# Side-chain replacements in a nanobody designed against a Pectobacterium RHS repeat protein

The target, an RHS repeat domain-containing protein from Pectobacterium (possibly a single domain of it), posed a problem of mixed chemistry. Its strands and loops placed aromatic and aliphatic side chains among acids and arginines, so a binder had to cover nonpolar surface while accommodating charges of both signs. Nothing was tested at the bench: all structures and effects on binding were computed.

Target sequence: NRWQWWLDADGRVIRERDMAGTETHYGYDEDGHGITVRNGEGETRHFLYDGRGLLIKETAPDDTLHYRYDAAGRLTEV

Starting nanobody (VHH): DVQLQASGGGSVQAGGSLRLSCVASQNIRRFPILGWYRQVPGSQRERVALIIGREIEYAGSVEGRFTISRDNAKNSIYLQMNNLKPEDSAVYYCRAMGRRQYWGQGTQVTVSS

A model of the two together, with the target as the first chain:
């Protein structure tokens, strides 16, 4: 095998396969604020970003984390 | 755009340790996927370690010896490499990926027997 990656029409990575054949899949929300990652074991995580591009929420099957920031972009709450 | 600067490579005897650093020009909380890859001449680049949100994955060949970490305040990701072997010799590249992907320029690691 060889390391490979596939792009969508906008040039974003939607799939990659490492040299062991393990694949990671990436999804992107239409509005551009959400990213989904499915790992090689089939587990999916969701990431949500605010308008500044900062991570505000991470969701896994068993867990959800929220992140808050001040006006300067500094993390104030996890 | 995002710049990544990798450093910390060098020459070391087998059994030794090195710590790689990668400094981003922007807040690394922007990227759900952070990682280190490596490449020897004539081969494809291979995955070494990934951070996916709070999850960490390692290539089997480095598990137990290498540790990836991050310091959000310094916009940095690290790769601590212990018990180095000649097979670990490569150029190591950091990667940050979200809506776009970005690569560092690479740092050479050379392990002598």
């Amino acid at each position: 095998n060889r390391w490979q990656w596939w792009l969508d029409a906008d040039g974003r990575v939607i799939r990659e396969r490492d040299m062991a054949g393990t694949e990671t899949h990436y999804g992107y929300d239409e509005d551009g604020h959400g990213i989904t990652v499915r790992n090689g074991e089939g587990e999916t995580r969701h990431f949500l970003y605010d308008g500044r591009g900062l991570l505000i929420k991470e969701t896994a099957p068993d867990d959800t984390l929220h992140y808050r920031y001040d006006a300067a972009g500094r993390l104030t709450e996890v | 755009d995002v710049q990544l600067q990798a450093s910390g490579g060098g020459s070391v005897q087998a059994g030794g340790s090195l710590r790689l650093s990668c400094v981003a020009s922007q807040n690394i909380r922007r990227f759900p996927i952070l990682g280190w890859y490596r490449q020897v001449p004539g081969s494809q680049r291979e995955r070494v370690a990934l951070i996916i949100g709070r999850e960490i994955e390692y290539a089997g060949s480095v598990e137990g010896r290498f540790t990836i970490s991050r310091d959000n305040a310094k916009n940095s990701i690290y790769l601590q490499m212990n018990n180095l072997k000649p097979e670990d010799s490569a150029v190591y590249y950091c990667r940050a990926m979200g809506r776009r992907q970005y690569w560092g320029q690479g740092t050479q690691v050379t392990v002598s027997s």

Residues were numbered sequentially along each chain, not by an antibody scheme. Each variant carried a replacement in the binder and was compared with the reference, the best design up to that point.

## R30K

With R30K, the predicted hold of the binder on the target was essentially unchanged. In CDR1, R30 had formed a hydrogen bond to the backbone of target R52, whereas lysine only grazed target Y49, R52 and G53. That bond appeared dispensable, and the starting design remained the reference.

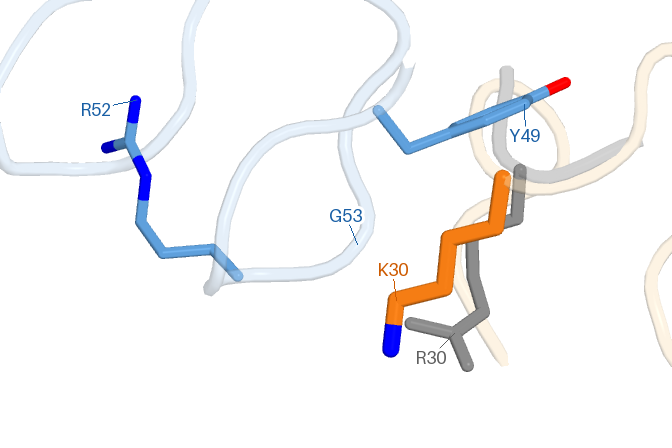
R30K beside target Y49, R52 and G53, with the old side chain in gray, the new one in orange and target residues in blue. Throughout, dashed lines are the polar contacts of just the one model drawn; only those that persist from model to model count as bonds in the text.

## R100K

The binder was changed by R100K, with no net effect on predicted binding. The CDR3 arginine had made only marginal contact with target D10 and R12, and lysine made none that persisted. Little was apparently at stake, and the replacement was not kept.

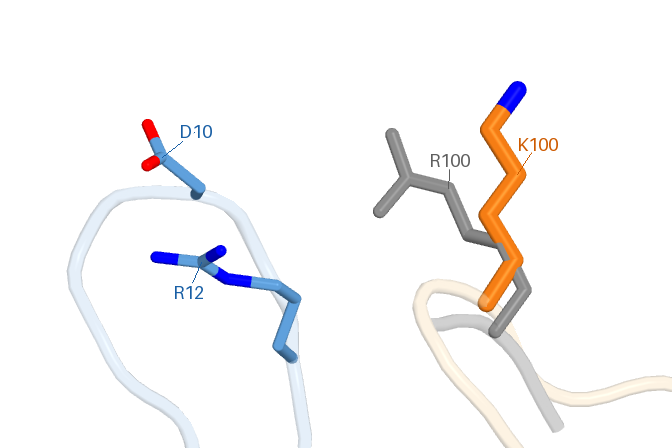
R100K with target D10 and R12.

## G53D

Predicted binding under G53D was impaired. This CDR2 glycine had just reached target F47 and E58; with aspartate, the complex could not be modelled reliably. A carboxylate may have been both too bulky for the space and unwelcome beside target E58. Glycine was retained.

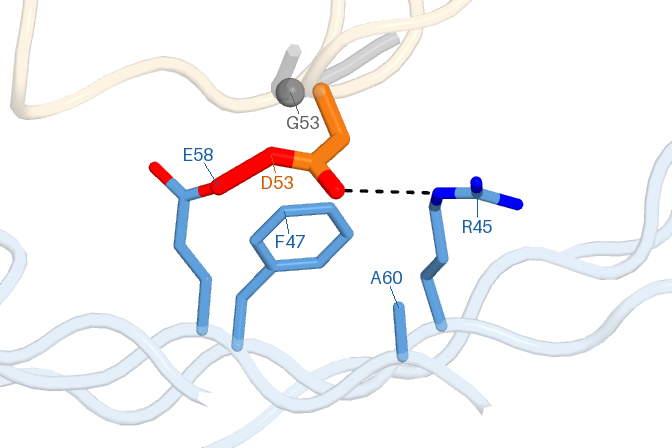
G53D with target R45, F47, E58 and A60.

## R30S

With R30S, the modelled hold on the target stayed about the same. Serine bonded to the backbone of target G53 instead of R52, and binder R45 gained contact with target W3. A long, positive side chain thus seemed unnecessary at position 30. The reference stood.

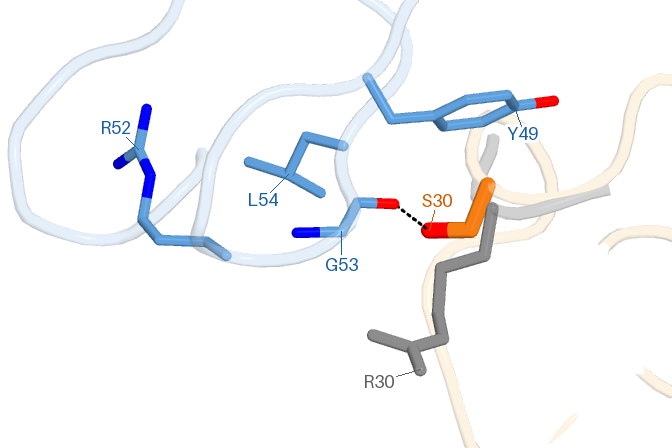
R30S with target Y49, R52, G53 and L54.

## N27W

The N27W replacement had no net effect on computed binding. In CDR1, tryptophan lay against target L54 and G73, which asparagine had only brushed, and binder Q44 gained a hydrogen bond to the backbone of target W3. The added contacts brought no evident benefit, and N27 stayed.

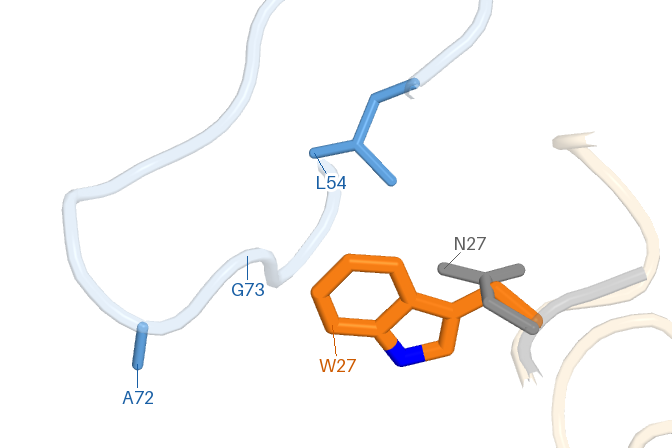
N27W with target L54, A72 and G73.

## P32D

Binding under P32D was predicted to be impaired. The CDR1 proline had rested on target I35, F47 and Y49, and the aspartate variant gave no dependable arrangement of the complex. Stripping water from a charge on this nonpolar patch would probably have been costly. The variant was dropped.

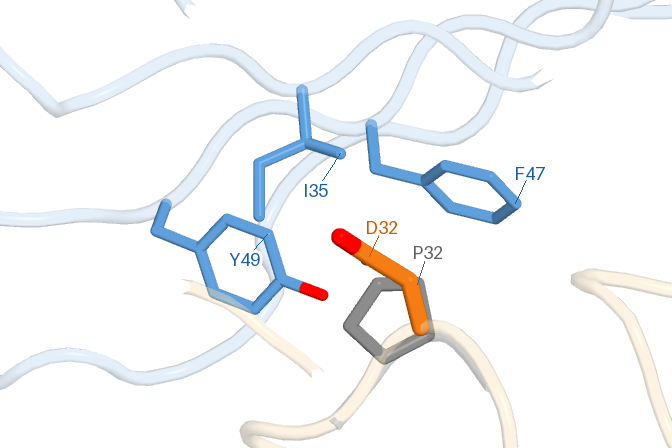
P32D, laid onto the earlier design's pose, with target I35, F47 and Y49.

## F31E

With F31E, the expected hold on the target was much as before. The CDR1 phenylalanine had scarcely met target Y49, and glutamate found no lasting partner, suggesting a peripheral position. Framework contacts appeared elsewhere, including a salt bridge from binder R47 to target E16, but the reference did not change.

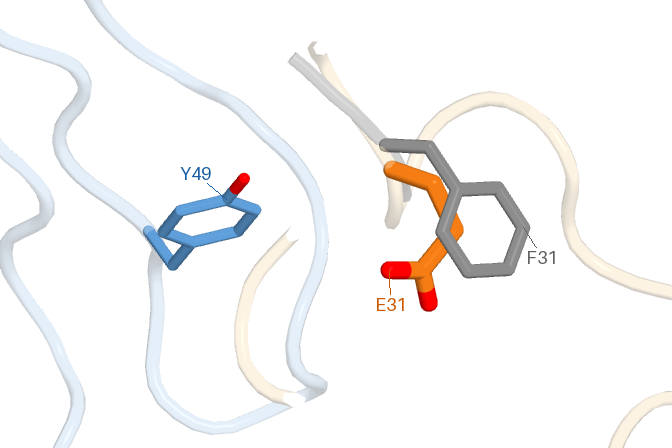
F31E with target Y49.

## I52V

Shortening a CDR2 side chain by I52V had no net effect on predicted binding. Valine covered target V37 and F47 as isoleucine had, so either branched, nonpolar residue seemed adequate. Isoleucine was retained.

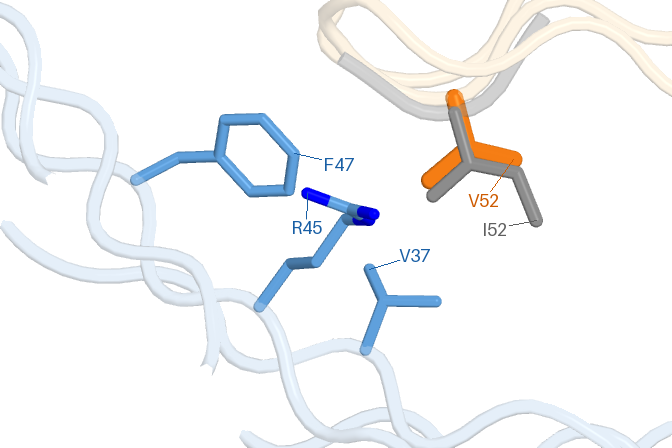
I52V with target V37, R45 and F47.

## E55L

Predicted binding under E55L was improved. The CDR2 glutamate had formed a hydrogen bond with target N39 and a salt bridge with target R45, but sat close to the like charge of target E43. Leucine kept only the packing against that arginine, while binder Q44 gained a bond to the backbone of target W3. Relief from repulsion plausibly outweighed the lost polar bonds. This variant became the reference.

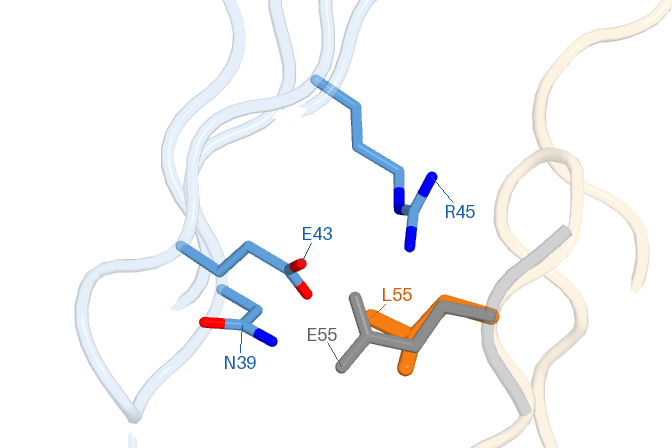
E55L with target N39, E43 and R45.

## R29Y

With R29Y, the modelled hold on the target tightened. In the reference, this CDR1 arginine had leaned on target Y67 alone. Tyrosine spread across target Y67, Y69 and L75, and its backbone formed a hydrogen bond with that of target L55. Binder R54 and N72 also gained contact with target D63 and L75, respectively, although binder R54 neared the like charge of target R45. A ring probably suited this aromatic and aliphatic patch better than a flexible cation. R29Y was carried forward.

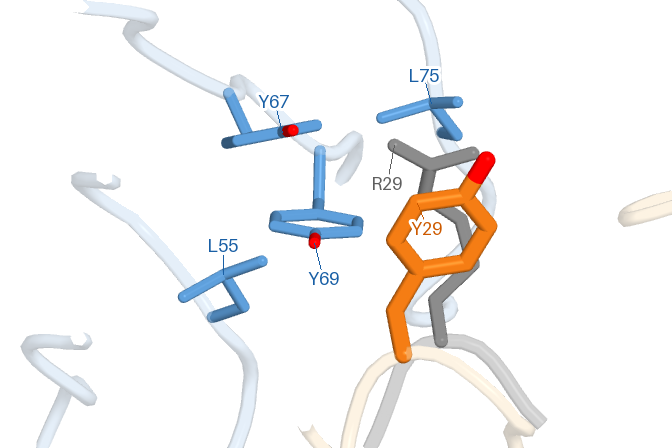
R29Y with target L55, Y67, Y69 and L75.

## M97P

The binder was next changed by M97P, and predicted binding was enhanced. The CDR3 methionine had lain against target V13 and Y26. Proline kept the Y26 contact and added hydrogen bonds from its backbone to target Y28 and the backbone of target V13, perhaps because its ring restrained the loop in a suitable shape.

The wider interface also shifted. Binder I33 gained target G34 and F47, and binder P32 exchanged target I35 for L55. Binder Y37 lost contact with target W3, and binder R47 lost its salt bridge to target D18. The reference now carried E55L/R29Y/M97P.

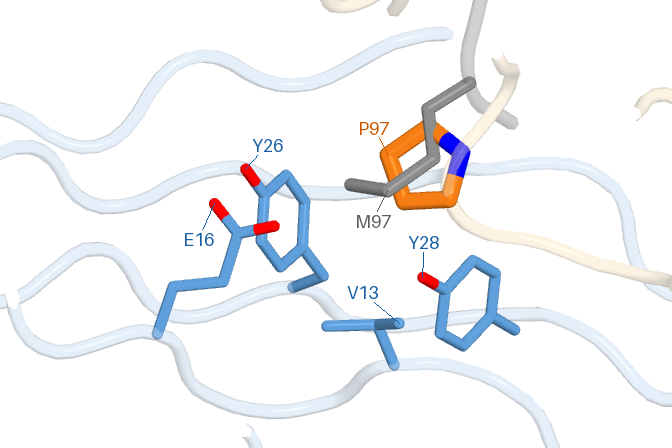
M97P with target V13, E16, Y26 and Y28.

## P32A

Computed binding under P32A was preserved. Alanine still met target F47 and L55, though not Y49, and binder P97 lost contact with target Y26. A small nonpolar side chain apparently sufficed here without the proline ring, but offered no advantage and was not adopted.

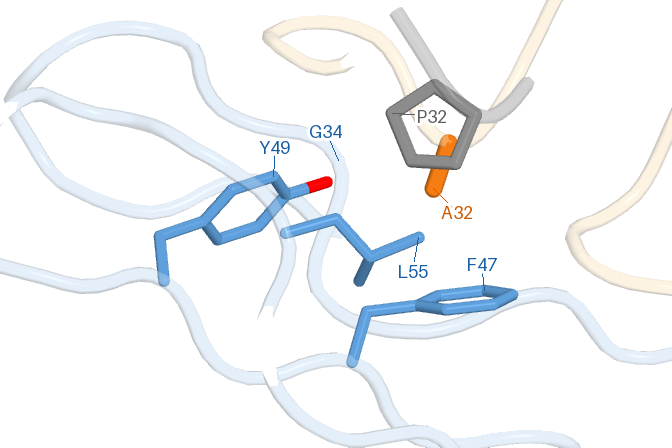
P32A with target G34, F47, Y49 and L55.

## R30W

With R30W, the predicted hold on the target loosened sharply. Arginine had bonded to the backbone of target R52, whereas the tryptophan variant could not be placed with confidence. Since lysine and serine had been tolerated earlier, the bulky, rigid ring was a likelier cause than the loss of that bond. R30 stayed.

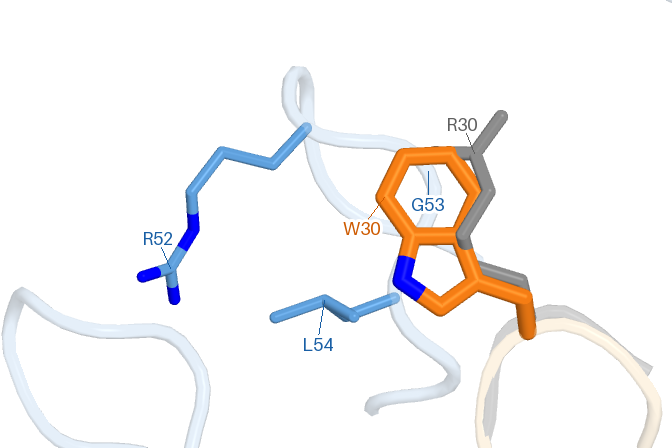
R30W with target R52, G53 and L54.

## R99D

Reversing a CDR3 charge by R99D enhanced predicted binding. Arginine had bonded to the backbone of target E30 but pressed against target R12, another positive residue. Aspartate only skimmed target G11. Elsewhere, binder R100 settled against target D10, and binder Y37 lost its hydrogen bond to target E16. With no new salt bridge, the gain most plausibly came from removing repulsion. R99D joined the reference.

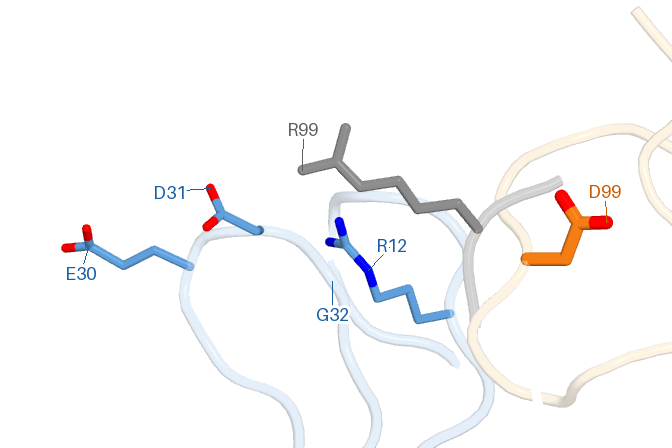
R99D with target R12, E30, D31 and G32.

## P32W

Predicted binding under P32W was severely impaired. Proline had fitted against target F47, Y49 and L55, and no credible complex emerged with tryptophan. Taken with the alanine and aspartate variants, this suggested a confined site that admitted only small, nonpolar residues. Proline was kept.

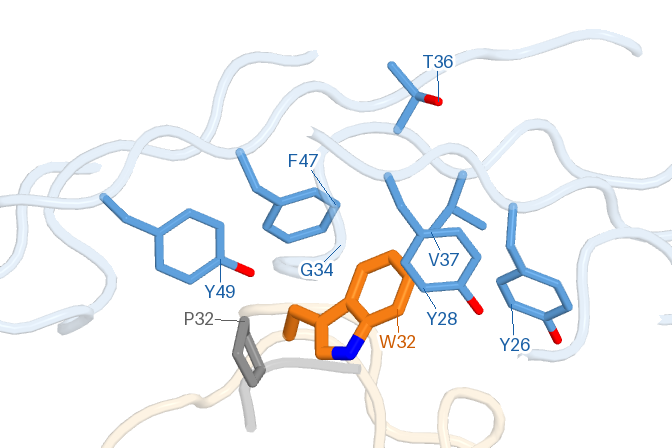
P32W with target Y26, Y28, G34, T36, V37, F47 and Y49.

## I33L

With I33L, the computed hold on the target loosened. The CDR1 isoleucine had spanned target Y26, G34, V37 and F47, whereas leucine reached only V37 and F47. A new hydrogen bond from the backbone of binder G98 to target R12 did not compensate. Because the two side chains are isomers, the position of the branch probably mattered. I33 was retained.

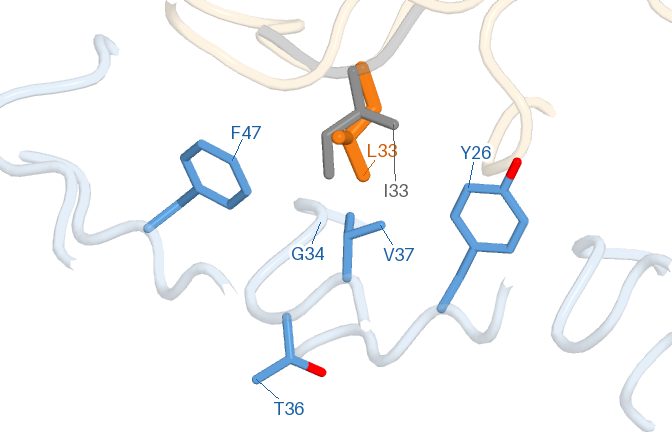
I33L with target Y26, G34, T36, V37 and F47.

## L55T

Changing the binder by L55T had no net effect on predicted binding. Threonine made only faint contact with target R45, against which leucine had packed. Binder Q44 gained target R2, and binder R54 no longer lay near the charge of target R45. The result suggested that E55L had helped more by removing the acid than by adding nonpolar contact. Leucine stayed.

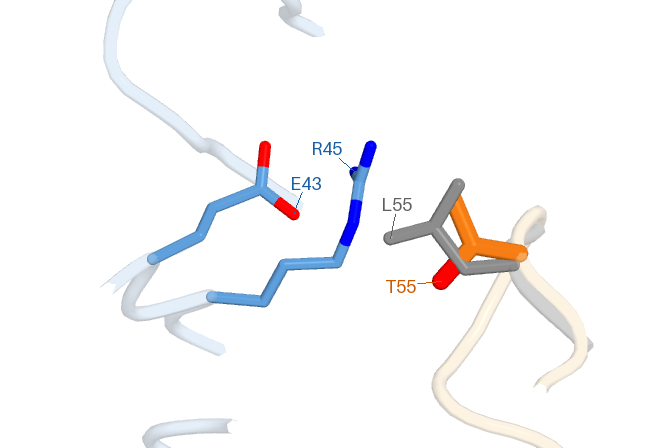
L55T with target E43 and R45.

## E57T

Modelled binding under E57T was greatly impaired. The CDR2 glutamate had lain against target N39 and formed a hydrogen bond with it; with threonine, the binder's placement was uncertain. The shorter side chain may have been unable to reach that partner, although a single variant could not separate length from charge. E57 was kept.

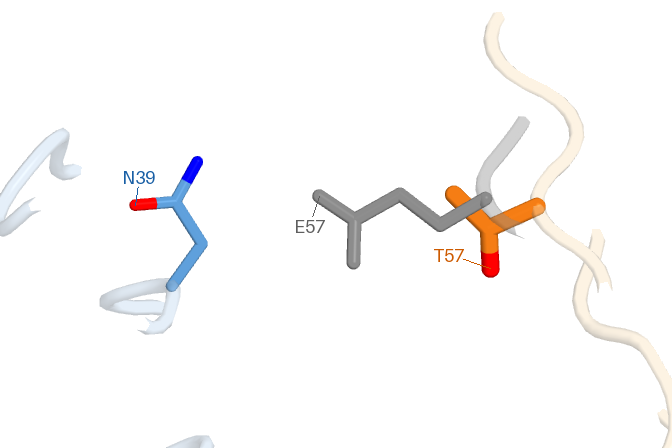
E57T with target N39.

## G53T

With G53T, the predicted hold on the target loosened markedly. Threonine made close contact and a hydrogen bond with target E58, which glycine had hardly reached. However, binder P32, I33 and L50 lost contact with target L55, G34 and Y26, respectively. Together with G53D, this implied that a side chain here disturbed the surrounding fit. The variant was not adopted.

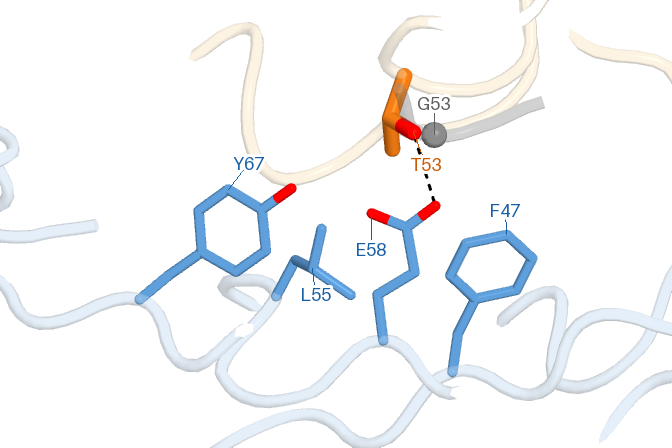
G53T with target F47, L55, E58 and Y67.

## The final design and the preferences of the target

The best design overall carried R29Y/E55L/M97P/R99D. It was predicted to bind far better than the starting nanobody, and its interface was modelled with confidence.

Final sequence: DVQLQASGGGSVQAGGSLRLSCVASQNIYRFPILGWYRQVPGSQRERVALIIGRLIEYAGSVEGRFTISRDNAKNSIYLQMNNLKPEDSAVYYCRAPGDRQYWGQGTQVTVSS

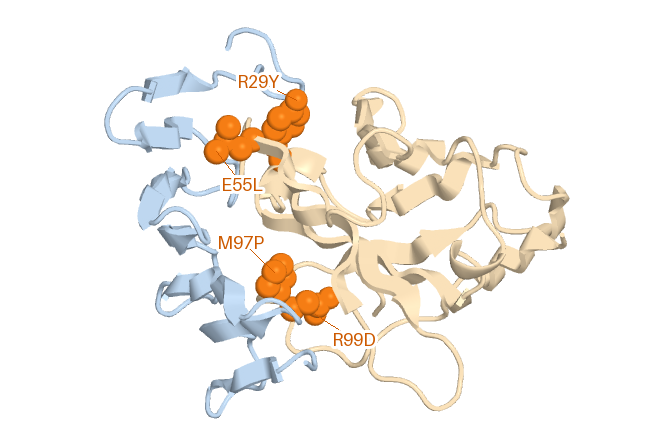
The final complex, with the target in pale blue, the binder in pale orange and side chains that differ from the start as orange spheres.

The predictions favored a closely fitted nonpolar center: proline or alanine at binder position 32, isoleucine at 33, and isoleucine or valine at 52, together covering target Y26, V37, F47 and their neighbors. On either side, they favored tyrosine at binder position 29 against target Y67, Y69 and L75, and proline at 97, with backbone bonds to target V13 and Y28. In CDR2, they favored glycine at 53, an uncharged residue at 55 and glutamate at 57 facing target N39. Binder positions 27, 31 and 100 tolerated the replacements tried.

The computed results argued against like charges at close range, namely an acid at binder position 55 near target E43 or arginine at 99 near target R12. They also disfavored tryptophan at binder positions 30 and 32, aspartate at 32, leucine at 33, threonine at 57, and an added side chain at 53, even one that made a hydrogen bond of its own.